A nanobody against an Aspergillus niger cupin domain protein

A leucine in a short helix near the target's C-terminus sits among side chains from the nanobody's framework, CDR2 and CDR3. The target is the (S)-ureidoglycine aminohydrolase cupin domain-containing protein of Aspergillus niger.

Target sequence: MTFQHYPQAQSKFEIPLRLGNNVYLGDVLSNHETNPGNPFSAGFFKQTKGEPLKDFVYKSDEMKIILEGEVIVTDAEGNKVTGKPGDVFFFPKGKPFTFDTPDYVLAFLVIQRPPLDALKK

Starting nanobody: EVQLVESGGGLVQPGGSLRLSCAASGRVESIFSTGWFRQAPGQEREFVALIVWDFSLTDYSDSAKGRFTISRDNAKNTVYLQMNSLKPEDTGVYFCAALGYGAGDDFYWGQGTQVTVSS

A model of the two together, with the target as the first chain:
């Protein structure tokens, strides 16, 4: 794995729509090619106002920083946290979370998994 | 380790449909994504479709878009490829592949199933 620089990724990376009409997720980079046994991937999550992403169960640990807007995160116990720009989250493997937003949210994440398109090569 | 068994291939006329199955066994909880590839005689294997298990997120090659649908039955640990509007160019051996969350050895292939589209 070589040194990589993605200038202006926050504004330039085109995040694919993944669920419904309001949840976007895409990987910018990953160490999977050189660390297939212990990969992590990093990229962007975007959600716009609409259907909440309900009871998403993580299969990998994820860390996320909020870059723009705000997110309402509900954990398995029903606790709600409003994430604002600069806030950092850790989402443990095996736990469900619900994500919602009153307007929109943009976040950068790092997650312990291969990139979503790893099979395409 | 994971074992993959493809089924559902056969001979079909142009315009017809087939549904391929890829049944996974073994350490299926380690599977991150499953994909379909195909290989025509004298050609390299080419990507057809993938599904990421924890999102049910799908992606397709240009030749598959609009005609093929990949899906998963979580209870059966089985991934399907519904192939509609089949063309002679779709002829080949279809392979299922799986990628796990860990270890570099977490890339597995099935034995393949033959699809022949001919009048």
């Amino acid at each position: 794995m070589t040194f990589q620089h993605y200038p202006q990724a926050q504004s330039k990376f085109e995040i694919p729509l993944r669920l419904g009409n309001n949840v976007y997720l895409g990987d910018v980079l990953s160490n999977h090619e050189t660390n297939p046994g212990n990969p992590f991937s990093a990229g962007f999550f975007k959600q716009t106002k609409g259907e909440p992403l309900k009871d998403f169960v993580y299969k990998s640990d994820e860390m996320k920083i909020i870059l723009e807007g705000e997110v309402i995160v509900t954990d398995a116990e029903g606790n709600k946290v409003t994430g604002k720009p600069g806030d950092v989250f850790f989402f443990p493997k095996g736990k469900p979370f619900t994500f919602d937003t009153p307007d929109y949210v943009l976040a950068f994440l790092v997650i312990q998994r291969p990139p979503l398109d790893a099979l395409k090569k | 380790e994971v074992q993959l068994v493809e089924s559902g291939g056969g001979l079909v006329q142009p315009g017809g449909s087939l549904r391929l199955s890829c049944a996974a066994s073994g350490r299926v909880e380690s599977i991150f994504s499953t994909g379909w590839f195909r290989q025509a005689p004298g050609q390299e294997r080419e990507f057809v479709a993938l599904i990421v298990w924890d999102f049910s997120l799908t992606d397709y090659s240009d030749s598959a878009k609009g005609r093929f649908t990949i899906s998963r039955d979580n209870a059966k640990n089985t991934v399907y490829l519904q192939m509609n509007s089949l063309k002679p160019e779709d002829t080949g051996v279809y392979f299922c592949a799986a990628l796990g969350y860990g270890a570099g050895d977490d890339f597995y292939w099935g034995q393949g199933t033959q699809v022949t589209v001919s009048s």

The structures and the effect of each replacement are inferred from computed predictions, not measured. Numbering runs sequentially along each chain, without an antibody scheme. That leucine is the target's Leu119, and the loop before it, Arg113 to Leu116, lies against binder Phe32. Each step alters the best nanobody so far, the incumbent.

The first step combines valine 52 to leucine in CDR2 with glycine 100 to aspartate, alanine 103 to asparagine and glycine 104 to alanine in CDR3. The variant is predicted to lose affinity and is dropped. Ala104 gains hydrogen bonds with target His32 and Pro36, but position 103 loses its backbone bond to target Gly37. No single replacement can be blamed.

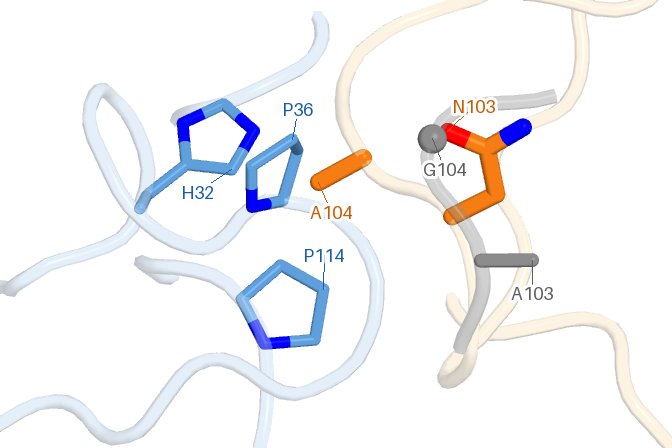
Glycine 104 to alanine and alanine 103 to asparagine, old binder (gray) overlaid on the new pose (orange), with target His32, Pro36 and Pro114 (blue). Dashes in these pictures mark polar contacts in a single prediction; the text follows the consensus of the predictions, so the two can differ.

Leucine 57 to arginine, in CDR2, makes for a worse predicted binder. The arginine still lies against target Arg18 and also reaches Leu116, but repulsion between the neighboring positive charges probably outweighs the added packing.

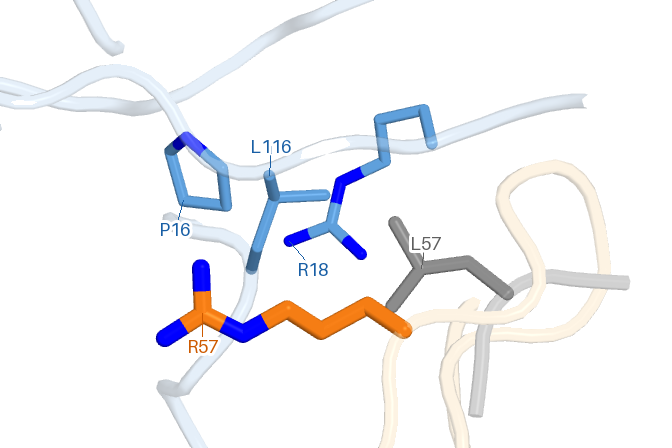
Leucine 57 to arginine, with target Pro16, Arg18 and Leu116.

Leucine 50 to isoleucine, also in CDR2, shifts modelled binding unfavorably. Both isomers rest against target Leu119 and Lys120, so the contacts leave the loss unexplained.

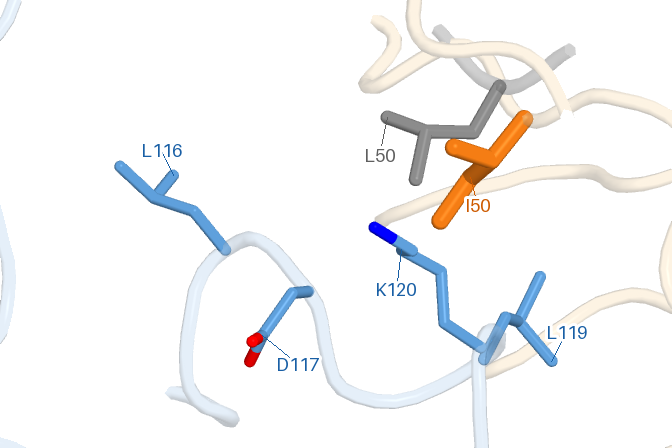
Leucine 50 to isoleucine, beside target Leu119 and Lys120.

Next come valine 52 to tyrosine and phenylalanine 55 to leucine in CDR2, with glycine 102 to tyrosine and glycine 104 to serine in CDR3. The variant is expected to lose affinity. Tyr52 hydrogen-bonds to the backbone of target Leu116, but position 55 lets go of target Leu25 and Leu116, and binder Leu99 trades target Leu119 for Ala118. Thinner hydrophobic packing may be the cost.

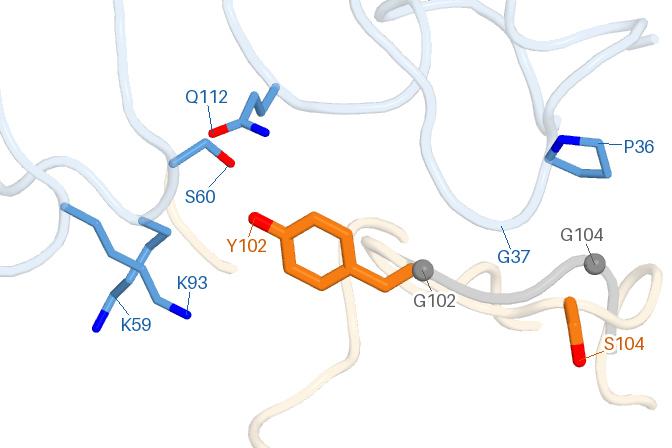
Glycine 102 to tyrosine and glycine 104 to serine, with target Pro36, Gly37 and Lys59.

Aspartate 54 to glycine, in CDR2, makes for an essentially unchanged binder in the prediction, and the incumbent stays. The contact with target Lys59 disappears, which suggests it contributes little.

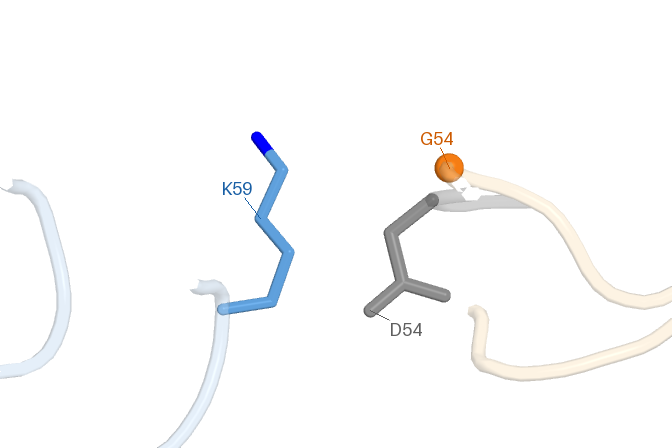
Aspartate 54 to glycine, beside target Lys59.

Serine 33 to aspartate, in CDR1, shifts computed binding sharply for the worse. The serine only grazes target Leu119, whereas the aspartate presses against it. Binder Leu50 loses that leucine, and Phe32 loses target Pro115. A carboxylate is probably costly to strip of water in so greasy a spot.

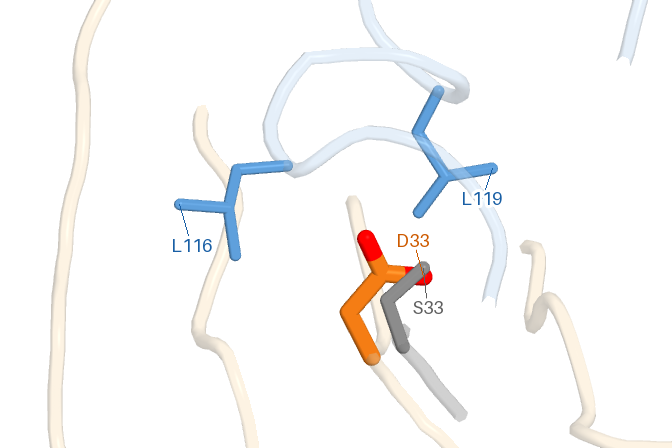
Serine 33 to aspartate, with target Leu116 and Leu119.

The leucine 99 to proline variant is predicted to lose a great deal of affinity. This CDR3 leucine meets target His32, Pro114 and Leu119; with proline, the nanobody cannot be placed reliably. Proline's constrained backbone may distort the base of the loop.

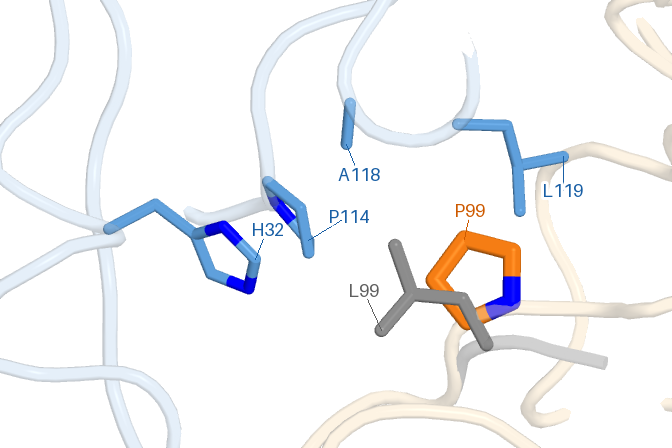
Leucine 99 to proline, with target His32, Pro114 and Leu119.

Phenylalanine 55 to tyrosine makes for a better predicted binder, which becomes the incumbent. The ring keeps target Leu25, Phe56 and Leu116, and now packs against and hydrogen-bonds to Arg113. The hydroxyl seems to suit the polar rim of this patch, although binder Ala103 loses its backbone bond to target Gly37.

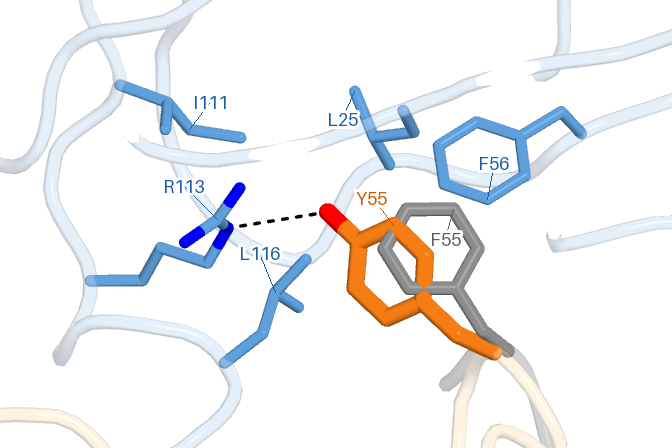
Phenylalanine 55 to tyrosine, among target Leu25, Phe56, Arg113 and Leu116.

Glycine 104 to glutamine leaves modelled binding about where it was and is not kept. Either residue merely brushes the target around Pro36, so the longer side chain apparently finds nothing to hold.

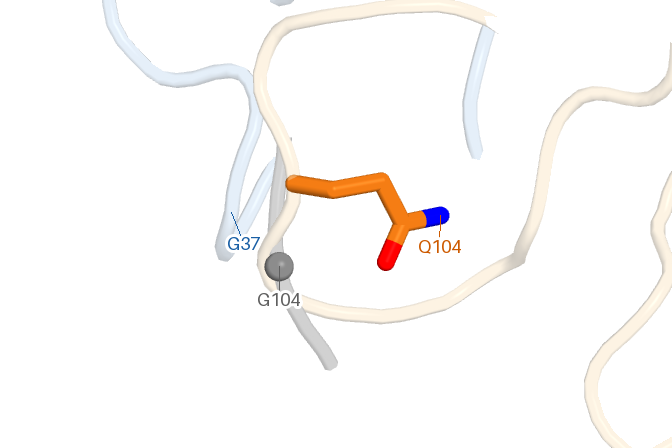
Glycine 104 to glutamine, near target Gly37.

Phenylalanine 32 to serine in CDR1 comes with serine 33, leucine 99 and CDR3's phenylalanine 107 each to methionine. Predicted affinity falls steeply, and no trustworthy arrangement emerges. The original side chains cover target Arg113 to Leu116 and Leu119, so changing them together plausibly dismantles the core of the interface.

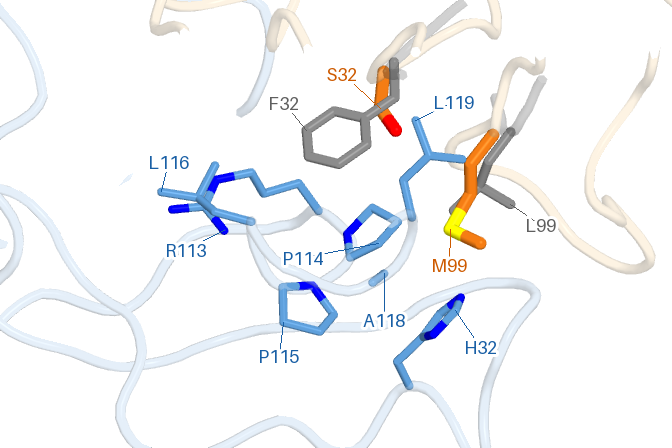
Leucine 99 to methionine and phenylalanine 32 to serine, with target Arg113 to Leu116 and Leu119.

Threonine 34 to valine in CDR1 comes with leucine 99 to asparagine, glycine 104 to alanine and phenylalanine 107 to histidine. The set makes for a better computed binder and is carried forward. Asn99 and His107 both stay on target Leu119, though position 99 gives up His32 and Pro114; Val34 and Ala104 hardly reach the target.

CDR2 readjusts as well. Thr58 gains a backbone bond with target Arg18, and Tyr55 leaves target Leu25 and bonds to the backbone of Lys59. Binder Asp54 loses a salt bridge to that lysine, and Leu50 loses target Leu119. The credit cannot be assigned to any one replacement.

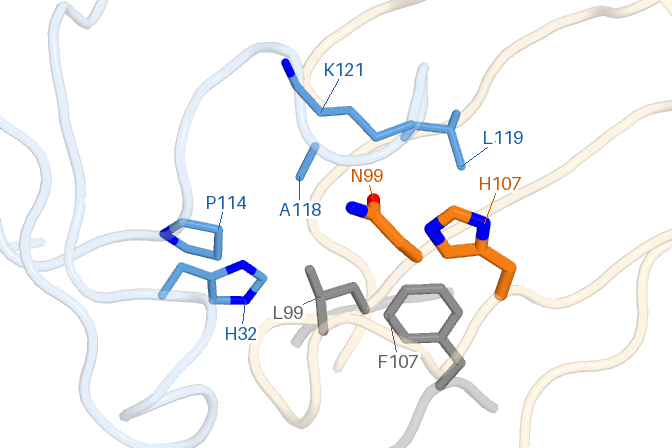
Leucine 99 to asparagine and phenylalanine 107 to histidine, with target His32, Pro114 and Leu119.

Serine 33 to alanine leaves predicted binding roughly where it was, so serine stays. Both just skim target Leu119. The hydroxyl looks dispensable, and the earlier trouble with aspartate probably reflects charge or size.

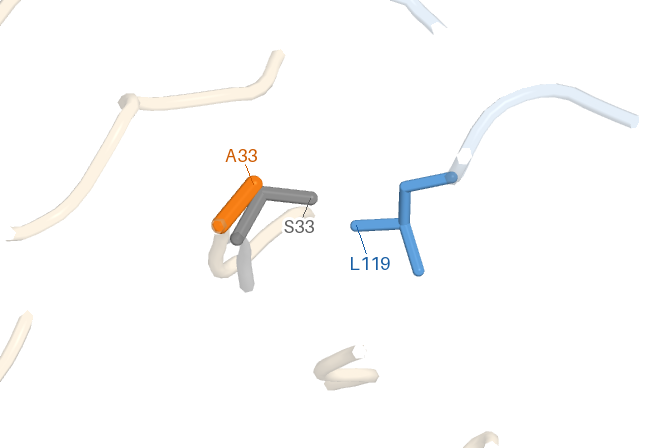
Serine 33 to alanine, beside target Leu119.

The glycine 102 to histidine variant is expected to gain affinity and becomes the incumbent. Glycine makes only glancing contact, whereas histidine hydrogen-bonds to the backbone of target Gly37 through both main chain and side chain. That may steady the wider interface, since Leu50 regains target Leu119, Leu57 reaches target Leu116 and Ala104 meets target Pro114.

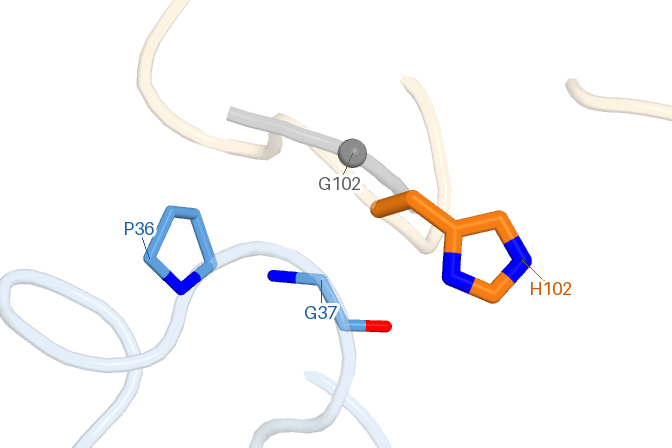
Glycine 102 to histidine, beside target Pro36 and Gly37.

Tyrosine 55 to proline makes for a far worse predicted binder. Proline keeps target Phe56 but loses Tyr58 and Lys59. Although binder Asp54 regains its salt bridge, Thr58 loses a bond to the backbone of target Arg18, and Phe32 and Leu50 lose some packing. Both the missing aromatic ring and a strained CDR2 turn may contribute.

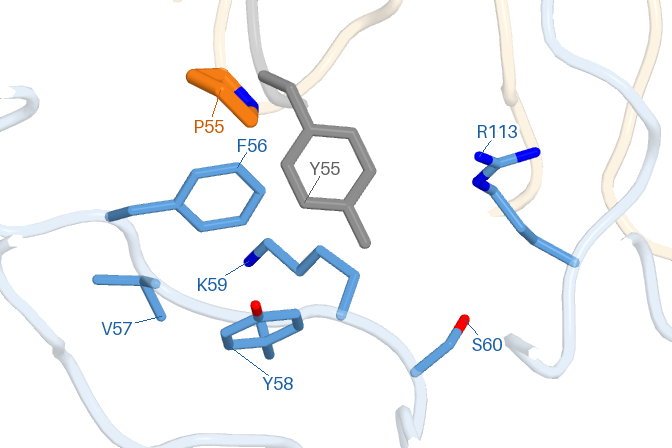
Tyrosine 55 to proline, with target Phe56, Tyr58 and Lys59.

Leucine 50 to isoleucine and serine 56 to isoleucine in CDR2, with alanine 97 to tyrosine and tyrosine 101 to phenylalanine in CDR3, shift modelled binding very unfavorably. Ile56 gains target Leu17 to Leu19, Tyr97 bonds to the backbone of target Lys120, and Phe101 meets target Lys59 and Arg113. But the nanobody moves: Phe32 loses target Arg113 and Pro115, and framework Phe37 loses target Leu119. The new contacts apparently cannot repay a disturbed core.

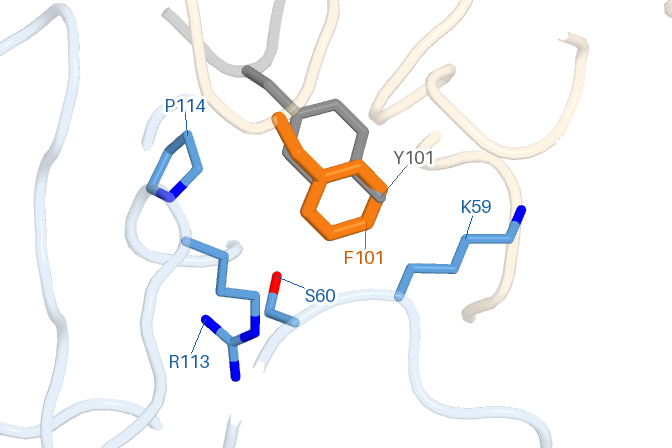
Tyrosine 101 to phenylalanine, with target Lys59 and Arg113.

The tyrosine 55 to phenylalanine variant is predicted to lose affinity. The ring retains target Phe56 and Lys59 but loses Tyr58 and the bond to the lysine's backbone. This reversal isolates the hydroxyl and again supports its value.

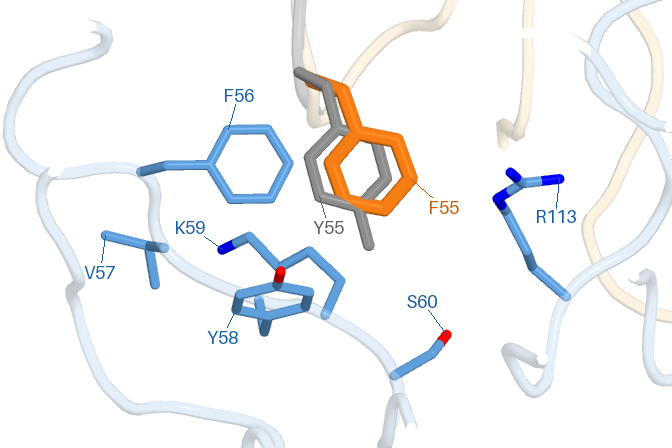
Tyrosine 55 to phenylalanine, with target Phe56, Tyr58 and Lys59.

Histidine 102 to tryptophan makes for a worse computed binder. The indole only brushes target Pro36 and Gly37, the hydrogen bonds vanish, and binder Leu57 slips off target Leu116. Bonding geometry seems to matter more here than aromatic bulk.

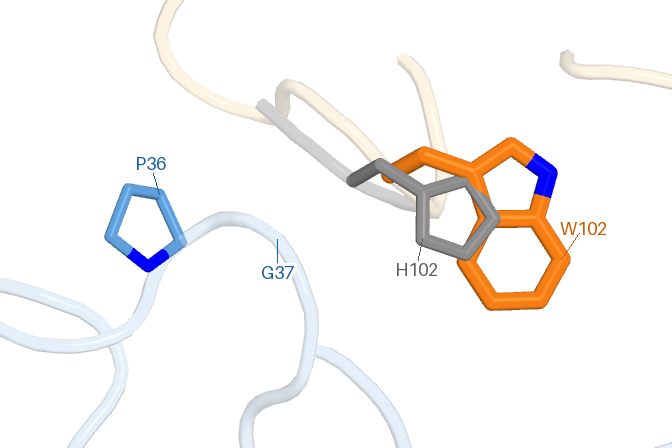
Histidine 102 to tryptophan, beside target Pro36 and Gly37.

The best design overall carries Val34, Tyr55, Asn99, His102, Ala104 and His107. It is predicted to bind far better than the start, with a confidently modelled interface.

Final nanobody: EVQLVESGGGLVQPGGSLRLSCAASGRVESIFSVGWFRQAPGQEREFVALIVWDYSLTDYSDSAKGRFTISRDNAKNTVYLQMNSLKPEDTGVYFCAANGYHAADDHYWGQGTQVTVSS

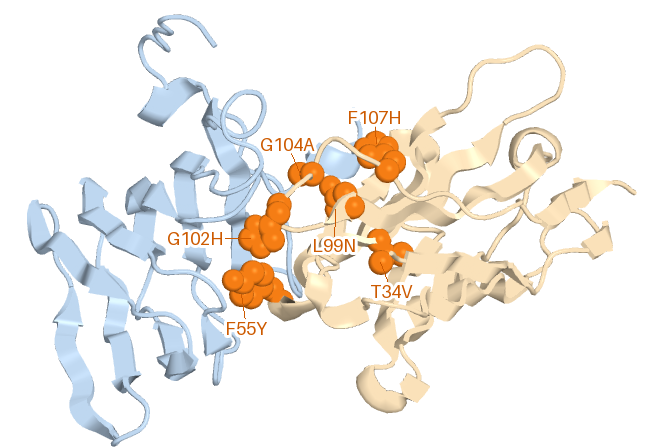
The final complex, target pale blue and binder pale orange, with side chains that differ from the start as orange spheres.

The predictions favor a binder that keeps its hydrophobic grip on the target's C-terminal stretch: Phe32 against target Arg113 to Leu116, and Phe37, Phe47 and Leu50 around target Leu119 and Lys120. Binder positions 99 and 107 accept asparagine and histidine, at least alongside Val34 and Ala104. Around that core, the predictions favor hydrogen bonds to the target's backbone, from Tyr55 to target Lys59, His102 to target Gly37 and Thr58 to target Arg18. Binder Asp59 supplies a complementary charge for target Arg18 and Lys120.

They also favor a small, neutral residue at binder position 33, and disfavor arginine at 57, isoleucine at 50, tryptophan at 102, proline at 55 or 99, and extra contacts bought by pulling the core out of place.